# Reading a minibinder interface on a Streptomyces protein

The starting design is a 65-residue helical minibinder that rests mainly on its third helix. Its target is a phosphoribosyltransferase domain-containing protein from Streptomyces, possibly a single domain of it.

Target: MRAEPTFLTEPPGCALPAPGYSAQRLQTLLAPSPPYRLTVQQVLDALDLLAAATSAGGSITCVIGVPGPSGALTPAETLAAHHRVPFHPVGELPDQSWSDRILVVCDSDRSPELRRVVDELERGLAQGGRVETAVLVSHRACEPRPDWSVWKTSAAVLFPWDPSHLGSAATRHLPDPREVHRS

Starting binder: MSFFKLFKDKKQAKEAEKILKEDFKNYKKANPIQRKFIKKAILSSIQAYIEDPEKEFEELIKKFK

This is the structural model for those sequences.
Amino acid sequence: MRAEPTFLTEPPGCALPAPGYSAQRLQTLLAPSPPYRLTVQQVLDALDLLAAATSAGGSITCVIGVPGPSGALTPAETLAAHHRVPFHPVGELPDQSWSDRILVVCDSDRSPELRRVVDELERGLAQGGRVETAVLVSHRACEPRPDWSVWKTSAAVLFPWDPSHLGSAATRHLPDPREVHRS
Amino acid sequence: MSFFKLFKDKKQAKEAEKILKEDFKNYKKANPIQRKFIKKAILSSIQAYIEDPEKEFEELIKKFK
């Protein structure tokens, strides 16, 4: 969902008193802003930063991947490779309890699946176990906030694996990643 | 038929070609972890436009030597 308001399209065949002036201005004010792009290289750099930051917090037992709206598990899989730990897509979790540090990864915290998966894992977690969340993009209105994020923005973001990435008119990019945010 | 002719807007086709050219440039110089990521990202981004994304990936590699 885009964070900025949408603009009304000027009505076809409209007999507006100001020739499209008021309706066109309303259309402009209500039109969604284009998303910010992320490049493949920006995401690779972000995953390097996340791997380093999450390693500093101690050993990770595994990485669990949650697909975002565009369906990609690749960020999670790549992060698991950096940690040299097993990767499990959420639909293929082993039937076991975990007493250690588990990292749940999604492209953004706007995924309703992310909240659902974390809640389920926490219910099944052995005593002393811990579930942490990492996302590439954190949208400030989402709760609970992820433990780790690279970008914080209210803007819509277009990931490089998104099917609309190649066809989008978006021209702006998020800044190159520089640090990992811990909440 | 060229993958880029699947875009009805010629401006979008040019932008898609620019994006993919850069992605394949990065793919060719990437380490094994990065190559796996880049390939999957490319496949995911093109799969909505083409029936056989793996075949198109191989054609695009040849195009962007």

All structures and binding effects here are computed, not measured in a laboratory.

In the binder's helix 3, Phe37 lies among target Val40, Val43, Leu44, Leu47, Thr74 and Trp161. Binder Lys36 and Lys40 form salt bridges with target Glu77, while binder Ala41 and Ser44 meet target Trp161. Binder Phe7, Ala16, Ile19, Leu20 and Ser45 gather around target Leu166.

Substitutions are always in the binder, and each variant is compared with the current lead, the best design so far.

## Phe7Tyr

If only predicted improvements are kept, does Phe7Tyr qualify?

Prediction: It does not; binding goes down. This loop residue trades packing against target Leu166 for a hydrogen bond to its backbone. Binder Ala16 also leaves Leu166, so the new polar contact may not repay the lost packing.

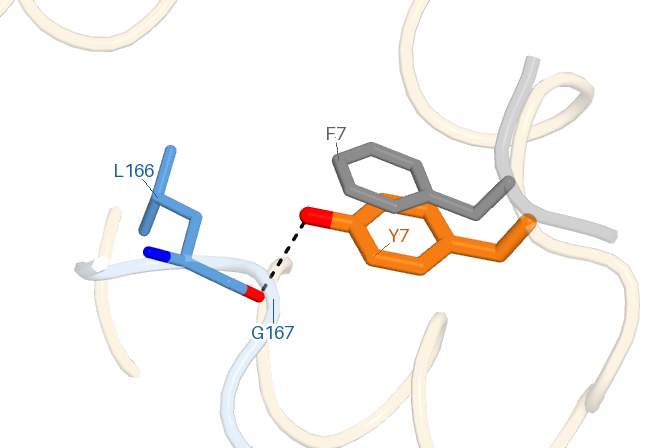
Phe7Tyr near target Leu166 and Gly167, with the old side chain gray, the new one orange and target residues blue. Here and below, any dashes link polar atoms that lie close in one sampled model; only those that persist from model to model count as bonds in the text.

## Asn26Ile

Does Asn26Ile gain or lose predicted affinity?

Prediction: It gains. Asparagine in helix 2 only grazes target Gln41, whereas isoleucine rests against both Gln41 and Val40. A branched hydrocarbon probably covers this partly nonpolar surface better than an amide does. This variant becomes the current lead.

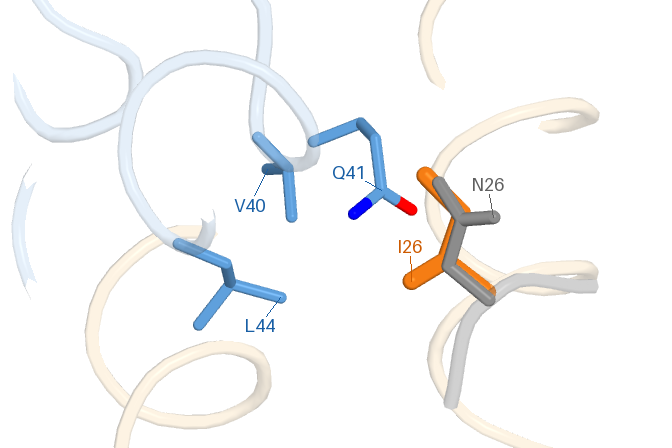
Asn26Ile beside target Val40, Gln41 and Leu44.

## Leu20Val, Lys21Glu, Ile26Asn and Ile46Leu

Say we introduce Leu20Val, Lys21Glu, Ile26Asn and Ile46Leu. Gain, loss or no real change?

Prediction: A large loss. Restoring Asn26 gives up the packing on target Val40 and Gln41, which likely explains part of it. Binder Val20 still reaches target Leu166, while Glu21 and Leu46 make no lasting contact; their contributions cannot be separated.

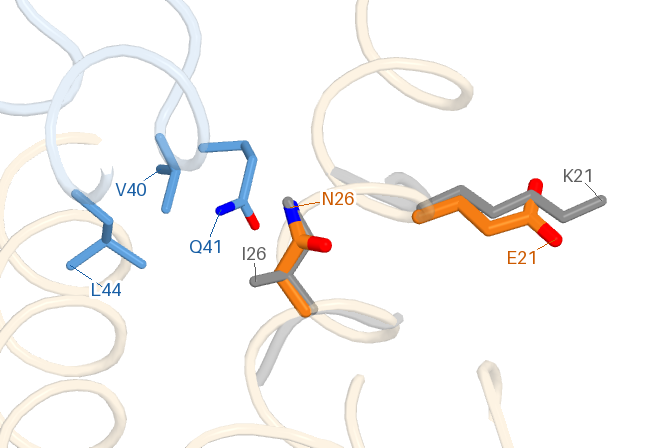
Ile26Asn and Lys21Glu, with target Val40, Gln41 and Leu44.

## Ala16Lys, Leu20Phe, Asp23His and Lys40Tyr

Is the effect of Ala16Lys, Leu20Phe, Asp23His and Lys40Tyr positive, negative or null?

Prediction: Strongly negative. Binder Tyr40 lies against target Ala72, Thr74 and Trp161, but cannot replace lysine's salt bridge to Glu77. Binder His23 stays on target Val40. The larger Lys16 and Phe20 touch target Leu166 while binder Phe7 and Ile19 lose it, which suggests crowding, though no single cause is isolated.

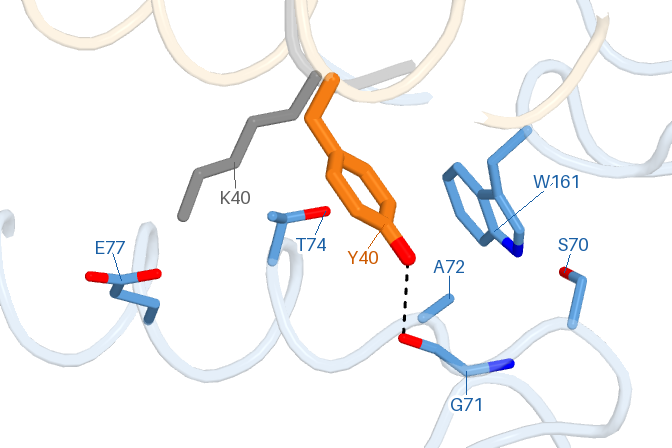
Lys40Tyr among target Ala72, Thr74, Glu77 and Trp161.

## Ser45Ala

Does Ser45Ala qualify as a predicted improvement?

Prediction: No; binding is essentially flat. Alanine sits against target Leu166 as serine does, so the hydroxyl seems dispensable at this helix 3 position.

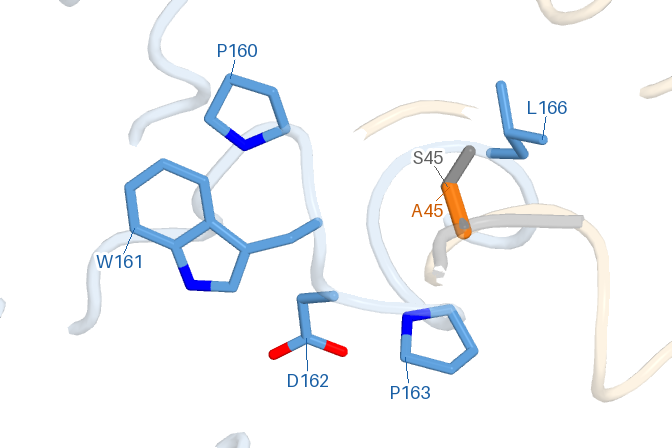
Ser45Ala near target Trp161, Pro163 and Leu166.

## Leu20Ile

Would Leu20Ile raise or lower modelled affinity?

Prediction: Neither. Both isomers offer similar hydrocarbon to target Leu166. Extra contacts elsewhere, including binder Ile19 with target His165, bring no clear benefit.

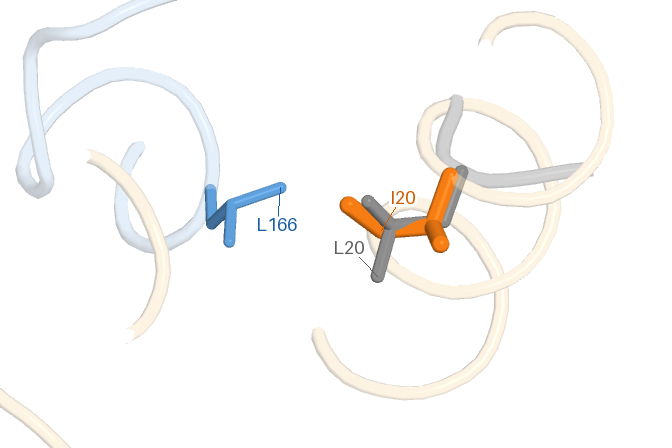
Leu20Ile beside target Leu166.

## Phe3Leu, Phe7Tyr, Lys8Glu and Asp23Gly

Suppose we combine Phe3Leu, Phe7Tyr, Lys8Glu and Asp23Gly. Does binding rise, fall or hold?

Prediction: It falls. Binder Leu3 loses phenylalanine's contact with target Leu166, and Gly23 hardly reaches target Val40; glycine also tends to weaken helices. Position 8 stays off the interface. Binder Tyr7, unfavorable alone earlier, again bonds to the target Leu166 backbone, this time keeping its packing. Several substitutions could share the cost.

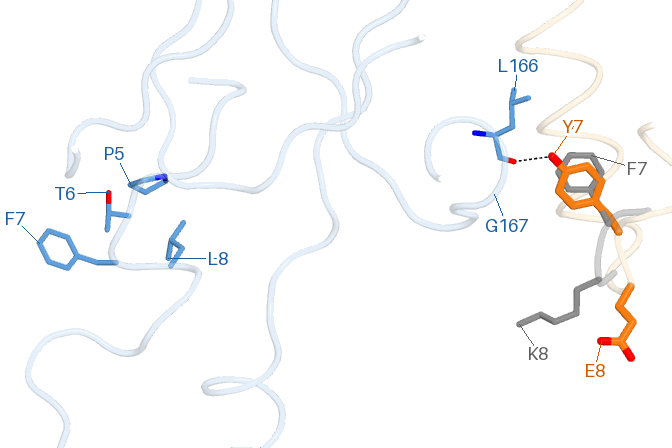
Phe7Tyr and Lys8Glu, with target Pro5, Thr6, Leu166 and Gly167.

## Leu20Met, Ile38Tyr, Ser45Met and Ala48Met

Are Leu20Met, Ile38Tyr, Ser45Met and Ala48Met together positive, negative or null?

Prediction: Strongly negative, with no reliable binding arrangement. In the current lead, binder Leu20 and Ser45 touch target Leu166, binder Ile38 meets target Val40 and Leu44, and binder Ala48 skims target Pro163. Longer side chains may overfill these spaces, but the new contacts are unknown.

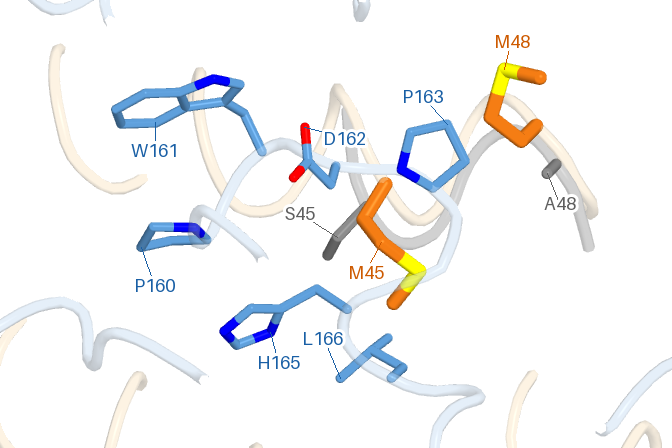
Ser45Met and Ala48Met laid onto the earlier design's pose, near target Trp161, Pro163 and Leu166.

## Gln12Glu

Does Gln12Glu make the cut for better predicted binding?

Prediction: It does not; binding is about level. Glutamate lacks glutamine's donor group, and the hydrogen bond to the target Gly167 backbone gives way to contact with Ala169. Binder Tyr49 picks up a bond to Gly167, perhaps compensating. The salt bridge from binder Lys36 to target Glu77 also disappears.

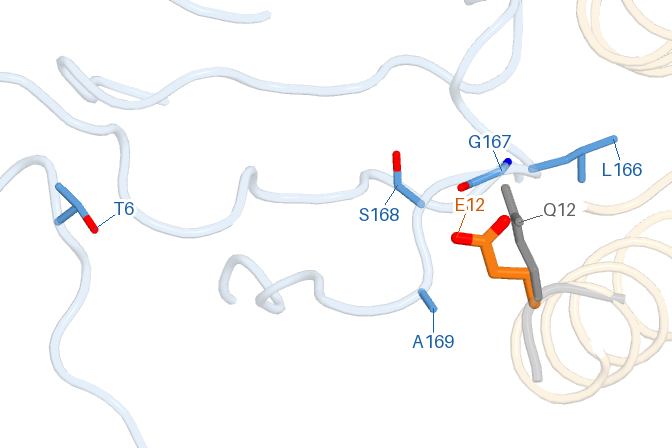
Gln12Glu near target Gly167 and Ala169.

## Ile19Trp, Leu20Trp, Phe37Thr and Tyr49Val

Do Ile19Trp, Leu20Trp, Phe37Thr and Tyr49Val gain or lose affinity?

Prediction: They lose it. Binder Thr37 keeps target Leu44 and hydrogen-bonds to Thr78, but leaves Val43, Leu47, Thr74 and Trp161. An underfilled hydrophobic pocket is one plausible cause. Meanwhile, binder Trp19 trades target Leu166 for His173, binder Trp20 stays on Leu166, and binder Val49 has no stable contact.

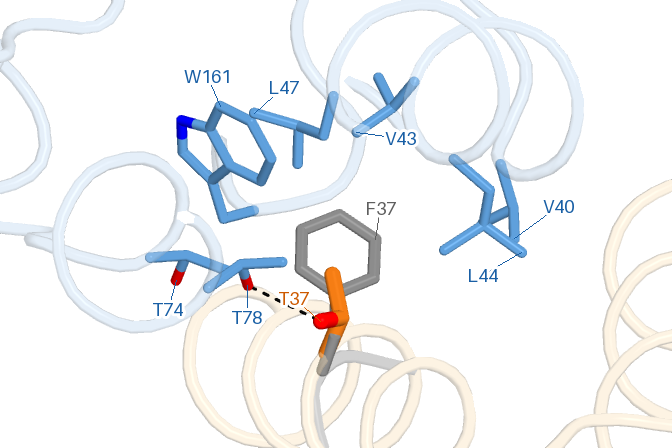
Phe37Thr among target Val43, Leu44, Leu47, Thr74, Thr78 and Trp161.

## Ser2Lys, Phe37Met, Ser44Asn and Ser45Ala

Say we make Ser2Lys, Phe37Met, Ser44Asn and Ser45Ala. Gain, loss or no real change?

Prediction: Gain. Binder Met37 keeps target Val43, Leu44 and Thr74, giving up Leu47 and Trp161 but adding Thr78. Its flexible, nonpolar chain may suit this pocket. Binder Asn44 preserves serine's hydrogen bond to the target Trp161 backbone, Ala45 now meets Trp161 instead of Leu166, and Lys2 stays off the interface.

Ser45Ala alone was neutral, and the others are not tested singly, so credit belongs to the set. All four carry forward in the new lead.

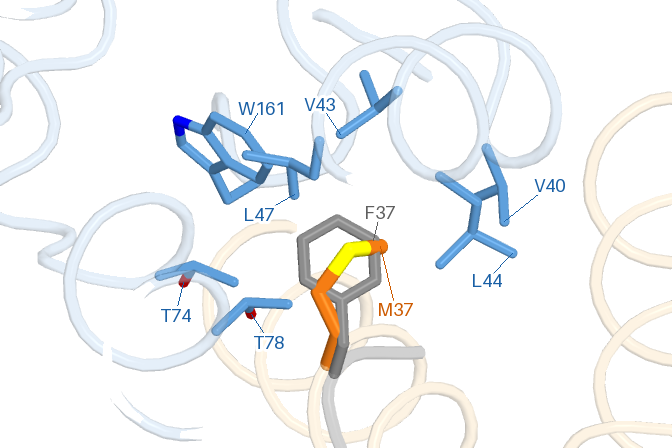
Phe37Met among target Val43, Leu44, Thr74, Thr78 and Trp161.

## Gln12Ser

Is the effect of Gln12Ser positive, negative or null?

Prediction: Null. In the current lead, glutamine only brushes target Gly167 and Ala169; serine touches Thr6 instead. As with glutamate, this position seems tolerant of polar alternatives.

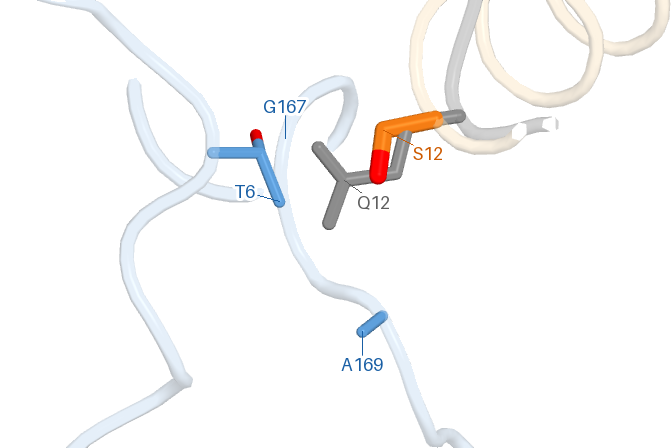
Gln12Ser near target Thr6, Gly167 and Ala169.

## Phe7Lys, Ile33Leu, Lys40Arg and Ala45Asp

Do Phe7Lys, Ile33Leu, Lys40Arg and Ala45Asp qualify as an improvement?

Prediction: No; binding drops sharply, and the binder shifts position. Its Arg40 keeps the positive charge but loses the salt bridge to target Glu77. Binder Asp45 leaves target Trp161 for His165 and Leu166, hydrogen-bonding to the histidine; a charge may be costly on this nonpolar patch. Binder Lys7 loses target Gly167, while Leu33 stays on target Ala81. The blame cannot be apportioned.

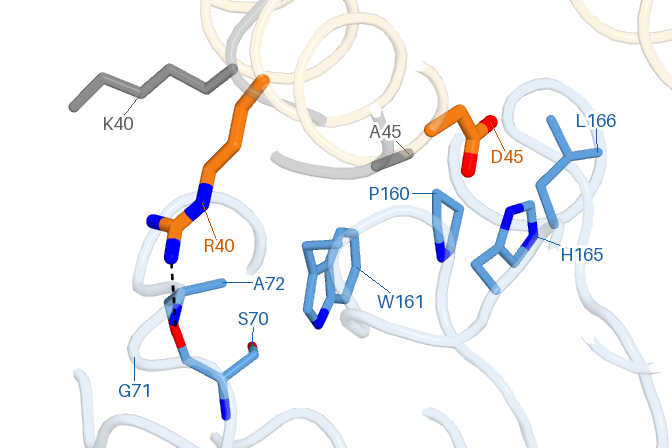
Ala45Asp and Lys40Arg, with the old binder laid onto the new pose, near target Ala72, Trp161, His165 and Leu166.

## Glu15Asn

Does Glu15Asn add or cost modelled affinity?

Prediction: Neither. Glutamate only grazes target Arg37, and asparagine lightly touches Arg37 and Ser168. The negative charge apparently contributes little at this edge.

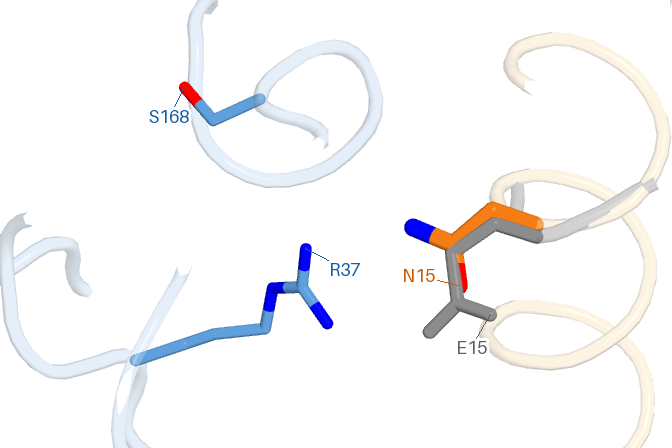
Glu15Asn near target Arg37 and Ser168.

## Ala41Glu

Suppose we introduce Ala41Glu. Does binding rise, fall or hold?

Prediction: It falls steeply, and the binder cannot be placed with confidence. Alanine's methyl group nestles against target Pro160 and Trp161. Glutamate would probably force both bulk and charge into that tight, nonpolar space.

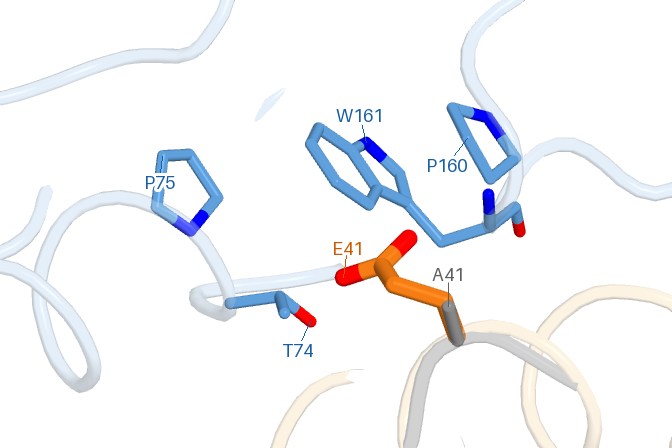
Ala41Glu laid onto the earlier design's pose, near target Thr74, Pro160 and Trp161.

## Ala41Met

Is Ala41Met positive, negative or null?

Prediction: Negative, though less so than glutamate. Methionine keeps target Trp161 and reaches Val40 and Thr74, but loses Pro160. Binder Ile19 and Ile33 also lose target Arg37 and Ala81, respectively. Since an uncharged replacement also costs, size itself probably matters here.

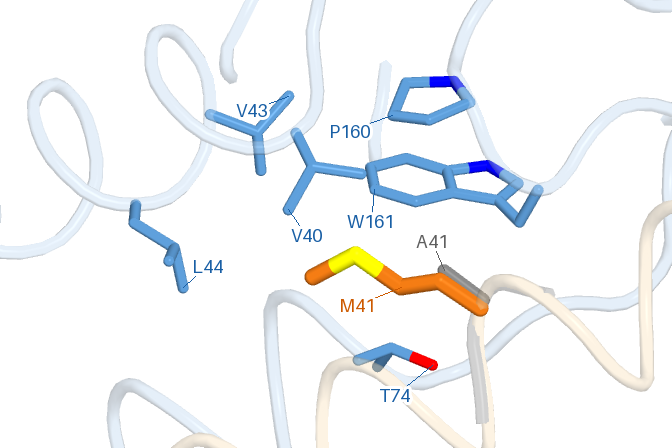
Ala41Met among target Val40, Thr74, Pro160 and Trp161.

## What the target wants from a binder

The best design carries Ser2Lys, Asn26Ile, Phe37Met, Ser44Asn and Ser45Ala. It has a confidently modelled interface and is predicted to bind better than the start.

Final binder: MKFFKLFKDKKQAKEAEKILKEDFKIYKKANPIQRKMIKKAILNAIQAYIEDPEKEFEELIKKFK

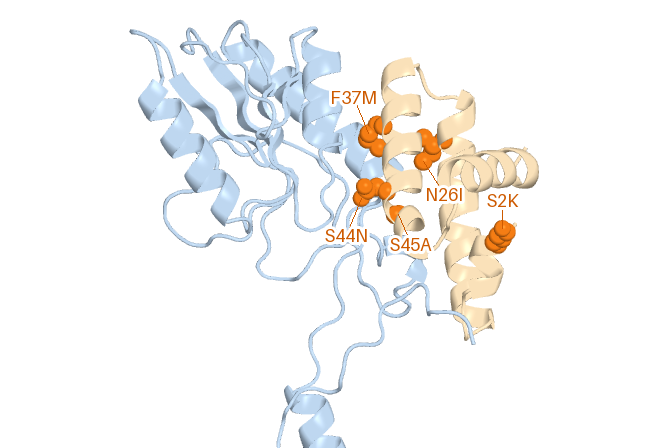
The final complex, with the target pale blue, the binder pale orange and side chains that differ from the start as orange spheres.

The predictions favor a helix 3 with a sizeable hydrophobic residue at binder position 37, facing target Val43, Leu44 and Thr74, and small residues at 41 and 45 against target Trp161. The best design also keeps Lys40 paired with target Glu77, and uses Asn44 and Tyr49 to hydrogen-bond to the target backbone at Trp161 and Pro163.

In helix 2, they favor isoleucine at binder position 26, covering target Val40 and Gln41, and accept leucine or isoleucine at 20, against target Leu166. Binder positions 12 and 15 tolerate the polar replacements tried.

The predictions argue against tyrosine at binder position 7 and against bulk or negative charge at 41. Less certainly, because the evidence comes from combined substitutions, they discourage threonine at 37, replacing Lys40, aspartate at 45 and crowding target Leu166 with larger side chains.